User: An isoleucine on the target, a Trm112 family protein from Streptomyces, touches both interface helices of an 86-residue minibinder.

Target: MNPDDPLLKILACPLDKGPLVLLLPEEPGPDAGTDAPAGTGGAADQALYNPRLRRRYPILDGIPQLLPSSGEQVTEDEHERLLERAAS

Starting binder: SEPSDALTLEEVARLAKKFMKMIYRYLKKKGKKKLFKKVFHELYMDVILIRGKEYGVDLKELRKKLEKNMDEAIKEVDAELAAEAN

This is the structural model for those sequences.
């Protein structure tokens, strides 16, 4: 899924029925990925994000997992970083 | 005048059918094809109808079209998978 995918126009958060934002894979910081091999990116690196409830829904095999139990709470610190990325 | 970002009933239904085919193909690959309609009704039907309401489309007609599209998506994916096996 890409940011311009028209599917985003017909999807909503299952909890509040509001719009979702596509999150692209975040690269690790300069030293954050030293334990992980490079090139291990999978389809699960993408997600749909609800900034109102701070819930992130994974995209697996191109399918957003919009089951309420599939959502992950995002910490306040991570939320602020995600907003900075979306604002740019 | 219409909102510049509004989708028509046909556009919403077409995008939803594309998504239905992705879900059905995935579930069939996992041996769970019988769950397709339950999964779609429980997870995606209401959110698509809410987005359709925001676009001003007739929700009764949209729901009817989505139900029909689920049957079409099943048939189309099954035909596509049969053709790929050749």
């Amino acid at each position: 899924m890409n940011p311009d995918d028209p599917l985003l126009k017909i999807l909503a958060c299952p909890l509040d029925k509001g719009p979702l934002v596509l999150l692209l894979p975040e690269e690790p910081g300069p030293d954050a990925g030293t334990d992980a091999p490079a090139g291990t990116g999978g389809a699960a690196d993408q997600a749909l994000y609800n900034p109102r409830l701070r819930r992130r829904y994974p995209i697996l095999d191109g399918i957003p997992q919009l089951l309420p139990s599939s959502g992950e709470q995002v910490t306040e610190d991570e939320h602020e970083r995600l907003l900075e990325r979306a604002a740019s | 005048s219409e909102p510049s970002d509004a989708l028509t009933l046909e556009e919403v239904a077409r995008l939803a059918k594309k998504f239905m085919k992705m879900i059905y193909r995935y579930l069939k690959k996992k041996g769970k094809k019988k769950l397709f309609k339950k999964v779609f009704h429980e997870l995606y039907m209401d959110v698509i109808l809410i987005r359709g309401k925001e676009y001003g489309v007739d929700l009764k007609e949209l729901r009817k079209k989505l139900e029909k599209n689920m049957d079409e998506a099943i048939k189309e994916v099954d035909a596509e998978l049969a053709a790929e096996a050749n």

How should I read the trials?

Reply: Each makes a replacement in the binder and compares it with the reference, the best design so far. All structures and effects on binding are computed, not measured in a laboratory.

User: Does isoleucine 48 to tyrosine outperform the starting design?

Reply: No, it is predicted to underperform. Either residue reaches from helix 2 to that isoleucine, target Ile10, but binder Tyr44 loses its hydrogen bond to the target backbone. The larger ring may displace its neighbors.

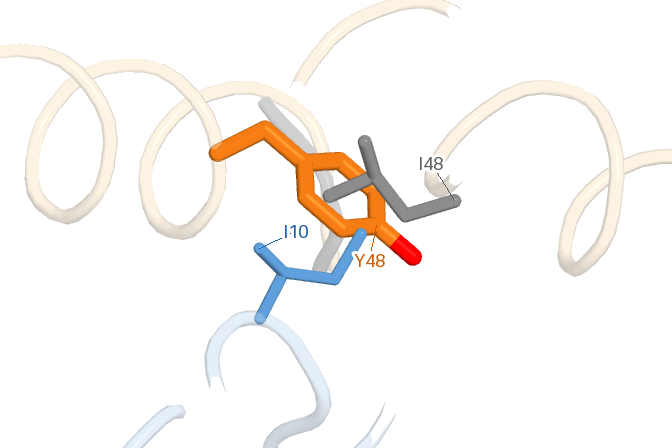
Isoleucine 48 (gray) to tyrosine (orange), beside target Ile10 (blue). Each close-up shows one of several predicted models, with close polar atoms joined by dashes; some don't hold up in repeat predictions, and the text doesn't count them.

User: Suppose we change tyrosine 44 to glutamate. What happens?

Reply: Binding is expected to weaken. This helix 2 tyrosine lies against target Leu66 and hydrogen-bonds to the backbone of target Pro64. Glutamate only grazes that leucine and cannot donate a side-chain hydrogen bond.

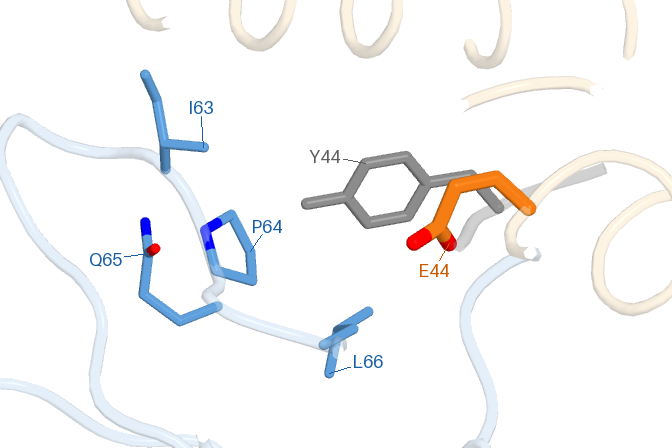
Tyrosine 44 to glutamate, with target Pro64 and Leu66.

User: Would arginine 51 to lysine mature affinity?

Reply: No, predicted affinity stays flat. On helix 2, lysine still touches target Ile10 but gives up target Leu11, Ala12 and a hydrogen bond to the Lys9 backbone, suggesting these are dispensable here.

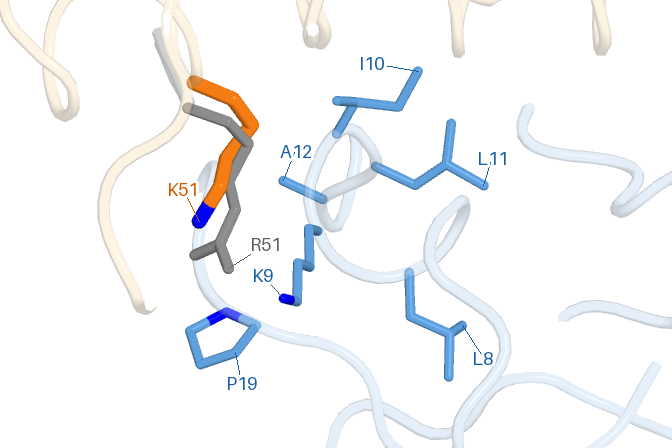
Arginine 51 to lysine, with target Lys9 through Ala12.

User: Does tyrosine 44 to valine beat the reference?

Reply: No, it is predicted to underperform. Valine makes no lasting contact with the target, so being nonpolar seems insufficient without tyrosine's reach.

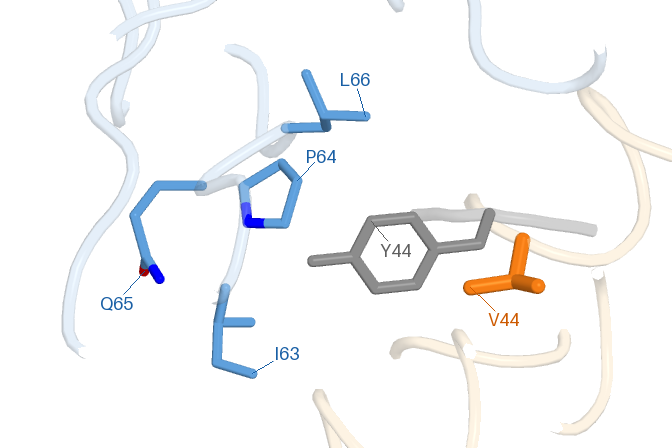
Tyrosine 44 to valine, with target Pro64 and Leu66.

User: What if we change leucine 15 to isoleucine?

Reply: Predicted binding improves, making this the reference. The helix 1 residue keeps target Pro6 and Ile10 and adds Leu7, while binder Ile23 now meets target Ile63. Isoleucine's shape may fit this nonpolar patch more closely.

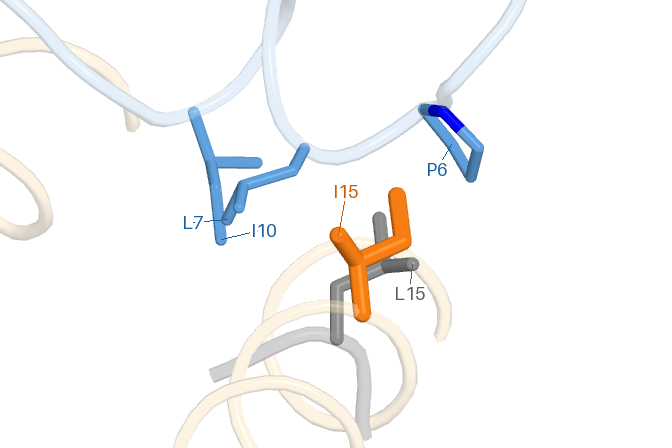
Leucine 15 to isoleucine, with target Pro6, Leu7 and Ile10.

User: On this reference, would isoleucine 48 to tyrosine mature affinity?

Reply: No, it sharply erodes predicted affinity. Both residues touch target Ile10, so the contacts leave the drop unexplained, though excess bulk would fit both trials.

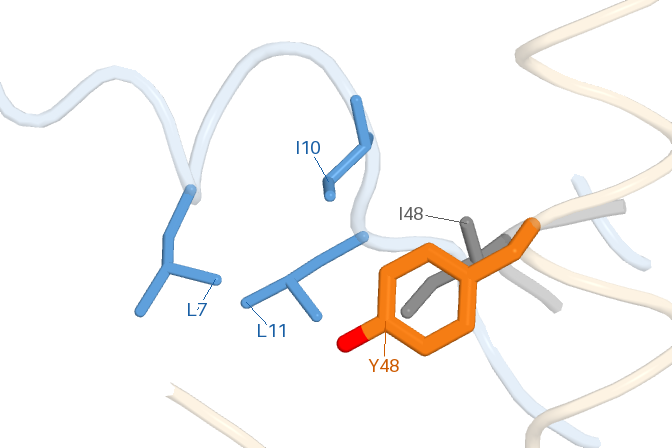
Isoleucine 48 to tyrosine, with target Leu7, Ile10 and Leu11.

User: Is it correct that tyrosine 26 to lysine outperforms the reference?

Reply: No, predicted performance is on par. Lysine keeps helix 1 against target Asp61 and Ile63 and adds a salt bridge to the aspartate. Binder Phe19 loses target Ile63, perhaps offsetting that gain.

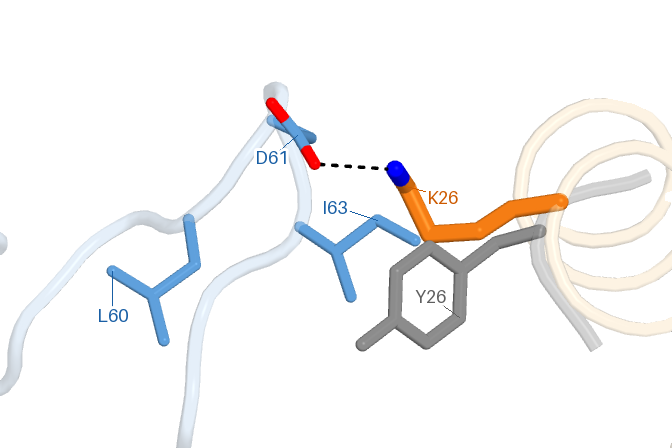
Tyrosine 26 to lysine, with target Asp61 and Ile63.

User: Suppose we change leucine 43 to glutamine?

Reply: Binding is expected to improve, and the replacement is kept. Leucine rests against target Leu67 from helix 2. Glutamine preserves that contact, reaches target Leu66 and hydrogen-bonds to its backbone, which plausibly explains the gain.

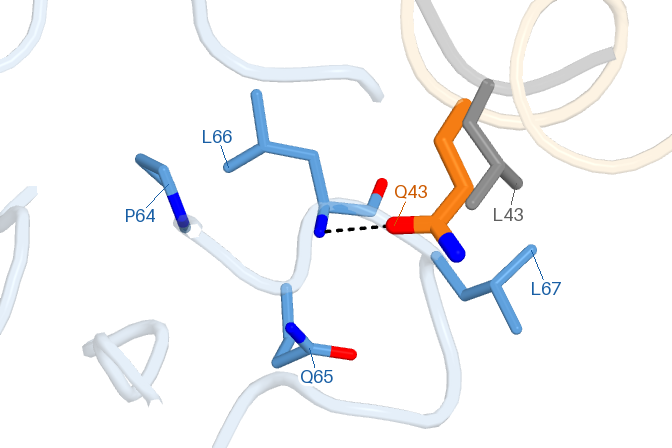
Leucine 43 to glutamine, with target Leu66 and Leu67.

User: Would isoleucine 50 to alanine count as affinity-maturing?

Reply: Yes, it matures predicted affinity and joins the reference. Either residue touches target Lys17, but with alanine, binder Val47 also reaches target Pro14 and Lys17. A smaller side chain may let helix 2 settle closer.

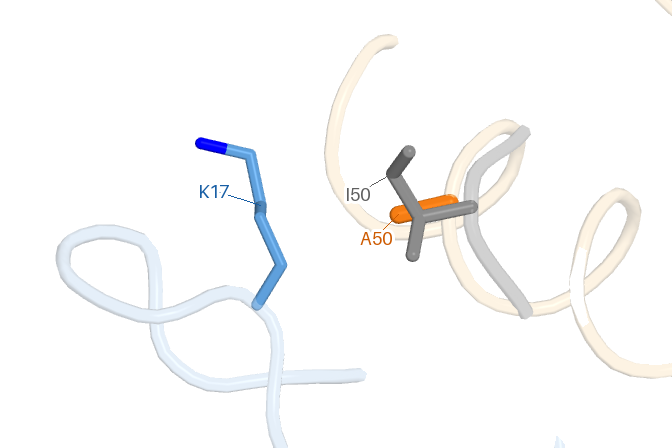
Isoleucine 50 to alanine, with target Lys17.

User: Does valine 47 to asparagine outperform that design?

Reply: No, it is predicted to underperform. Valine nestles among target Leu11, Ala12, Pro14 and Lys17. Asparagine hydrogen-bonds to that lysine and the alanine's backbone but loses the leucine and proline. The new bonds apparently cannot repay the lost nonpolar packing.

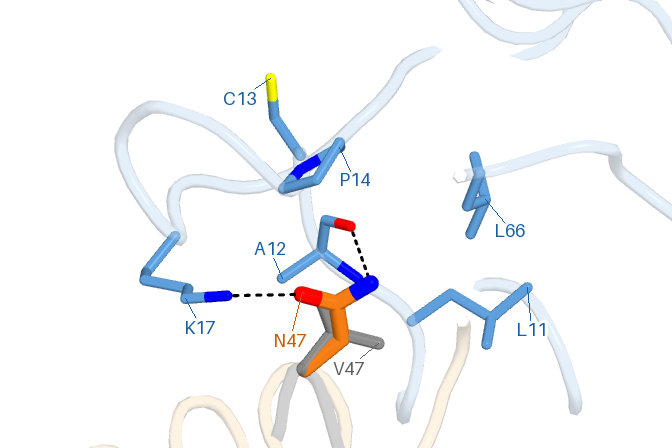
Valine 47 to asparagine, with target Leu11, Ala12, Pro14 and Lys17.

User: What happens if we change arginine 51 to methionine?

Reply: Little change is predicted. Methionine loses the hydrogen bonds to the backbone of target Lys9 and Leu11 but still lies along target Ile10, Leu11 and Ala12. As with lysine, arginine's bonds appear optional.

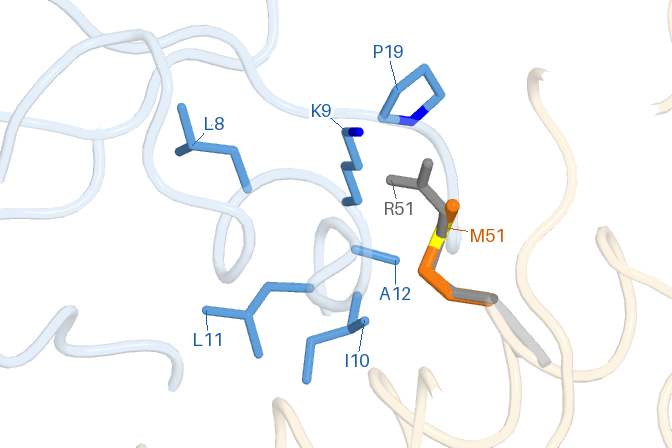
Arginine 51 to methionine, with target Lys9 through Ala12.

User: Would phenylalanine 19 to tyrosine mature affinity?

Reply: No, predicted affinity falls steeply. Both rings reach from helix 1 to target Leu7, Ile63 and Pro64, although binder Val47 loses target Lys17. A likely cost is burying a hydroxyl in a nonpolar pocket without a partner.

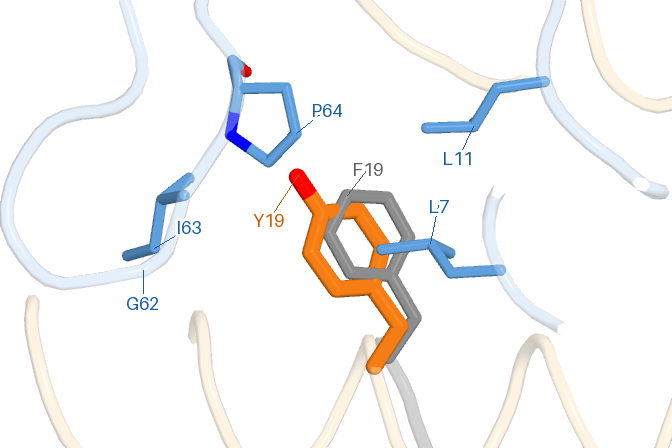
Phenylalanine 19 to tyrosine, with target Leu7, Ile63 and Pro64.

User: Does glutamate 42 to methionine beat the reference?

Reply: No, the two are predicted to be on par. Methionine leans on target Leu67, which glutamate only brushes, but this helix 2 position seems too peripheral to matter.

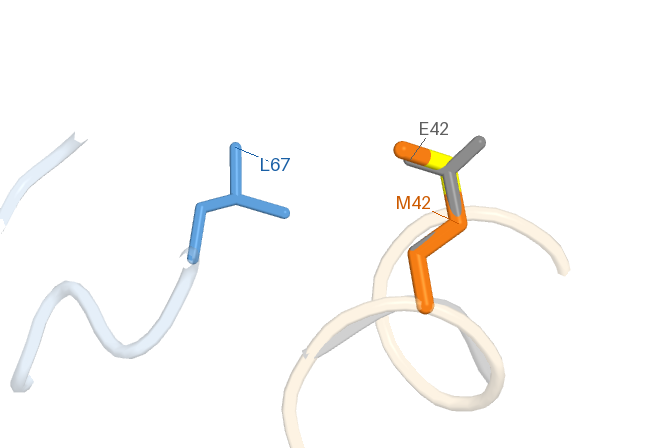
Glutamate 42 to methionine, with target Leu67.

User: Suppose tyrosine 44 to glutamate goes into the current reference?

Reply: Binding is expected to weaken greatly. The hydrogen bond to target Pro64 disappears, contact with target Leu66 fades, and binder Met22 and Val47 lose contacts too. A charge probably suits this nonpolar surface poorly, though valine's result suggests that losing tyrosine is itself costly.

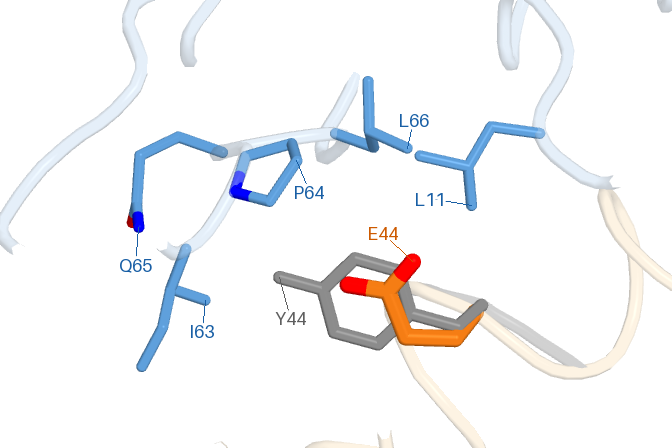
Tyrosine 44 to glutamate, with target Leu11, Pro64 and Leu66.

User: Is alanine 50 to leucine an affinity-maturing replacement?

Reply: No, it erodes predicted affinity. Leucine still touches target Lys17, but binder Val47 loses target Pro14 and Lys17. This mirrors isoleucine and supports the idea that bulk here holds the helix away.

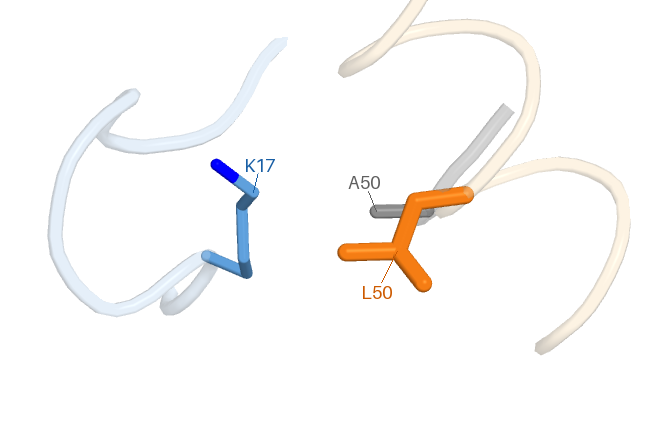
Alanine 50 to leucine, with target Lys17.

User: Does isoleucine 15 to phenylalanine outperform the reference?

Reply: No, modelled performance is on par. The ring keeps target Pro6 and Ile10 but loses Leu7, while binder Phe19 gains target Leu11, possibly an even trade.

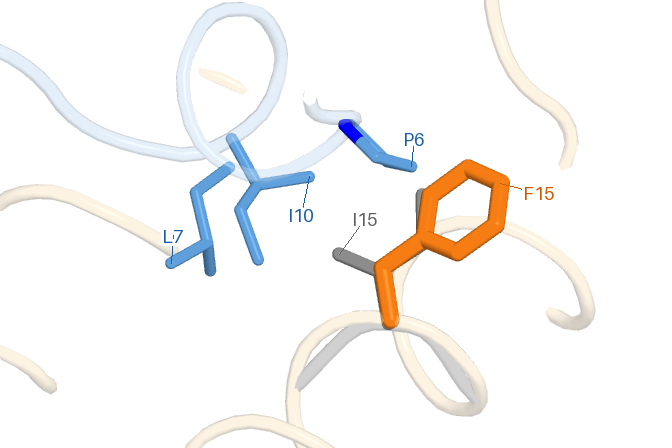
Isoleucine 15 to phenylalanine, with target Pro6, Leu7 and Ile10.

User: What if we change serine 1 to alanine?

Reply: Predicted binding weakens. Neither residue, in the loop that begins the binder, holds any contact with the target, so the contacts offer no explanation.

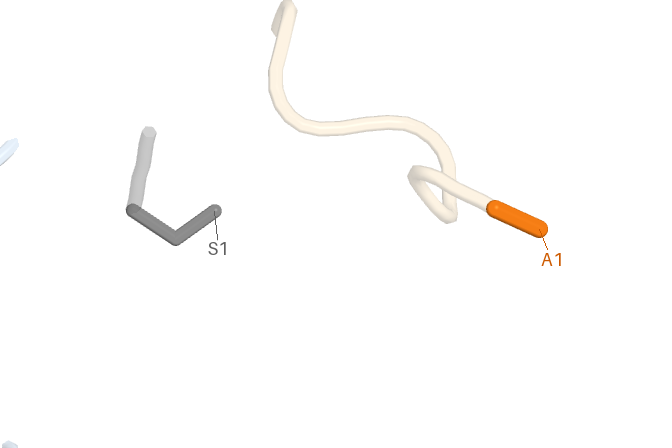
Serine 1 to alanine, with the old binder overlaid on the new pose and no target residue close enough to draw.

User: Would glutamate 42 to isoleucine mature affinity?

Reply: No, computed affinity stays flat. Both residues only skim target Leu67, again suggesting a position on the rim.

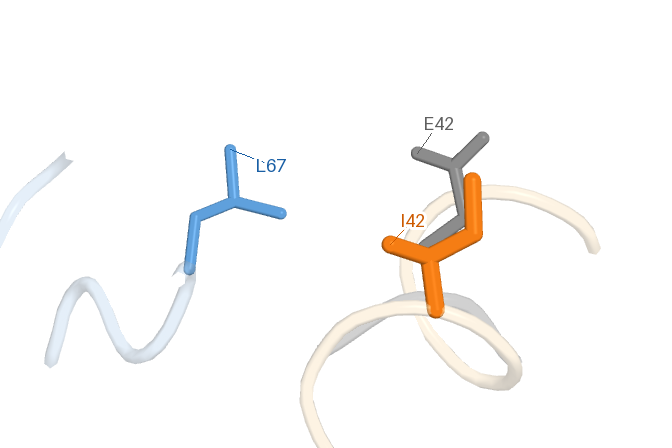
Glutamate 42 to isoleucine, with target Leu67.

User: Does methionine 22 to histidine beat the reference?

Reply: No, it is predicted to perform on par. On helix 1, histidine keeps the contact with target Ile63 and adds a hydrogen bond to the backbone of target Asp61. Stripping water from the polar ring may cancel that benefit.

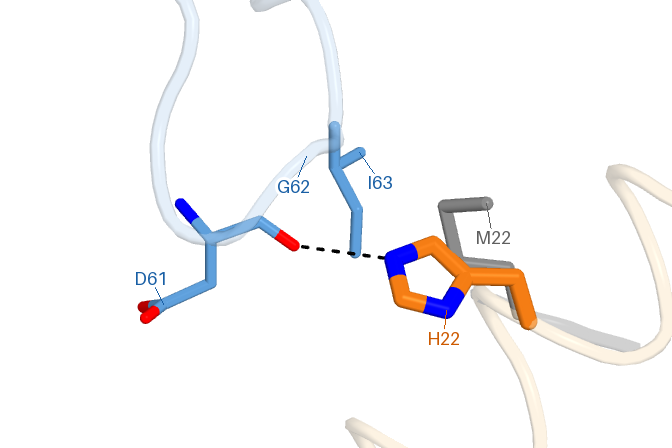
Methionine 22 to histidine, with target Asp61, Gly62 and Ile63.

User: Which design is best overall?

Reply: The one combining leucine 15 to isoleucine, leucine 43 to glutamine and isoleucine 50 to alanine. It is predicted to bind far better than the start, with a confidently modelled interface.

Final binder: SEPSDALTLEEVARIAKKFMKMIYRYLKKKGKKKLFKKVFHEQYMDVILARGKEYGVDLKELRKKLEKNMDEAIKEVDAELAAEAN

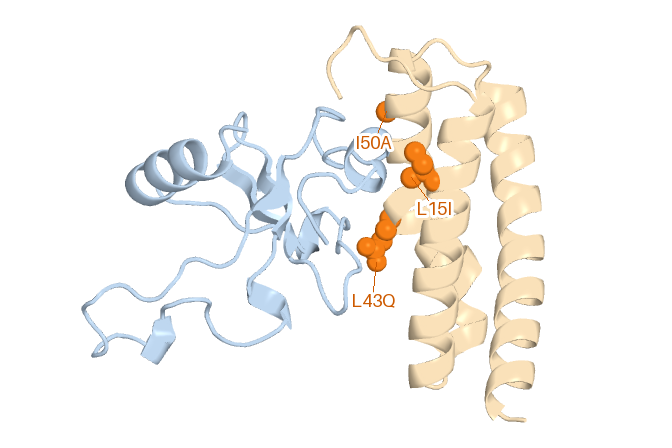
The final complex, with the target pale blue, the binder pale orange and the side chains that differ from the start as orange spheres.

User: What does this target want from a binder?

Reply: The predictions favor closely fitted nonpolar side chains, supported by hydrogen bonds to the target backbone at Pro64 and Leu66. On binder helix 1, that means Ile15 or Phe15 against target Pro6 and Ile10, and Phe19 among target Leu7, Ile63 and Pro64. On helix 2, it means Gln43 and Tyr44 for those backbone bonds, compact Val47 and Ile48 for packing, and a small Ala50 beside target Lys17.

Binder positions 22, 26, 42 and 51 tolerate the replacements tried, and an extra polar bond does not by itself raise predicted affinity. The predictions disfavor a hydroxyl on the ring at 19, glutamate or valine at 44, polar asparagine at 47, and added bulk at 48 or 50.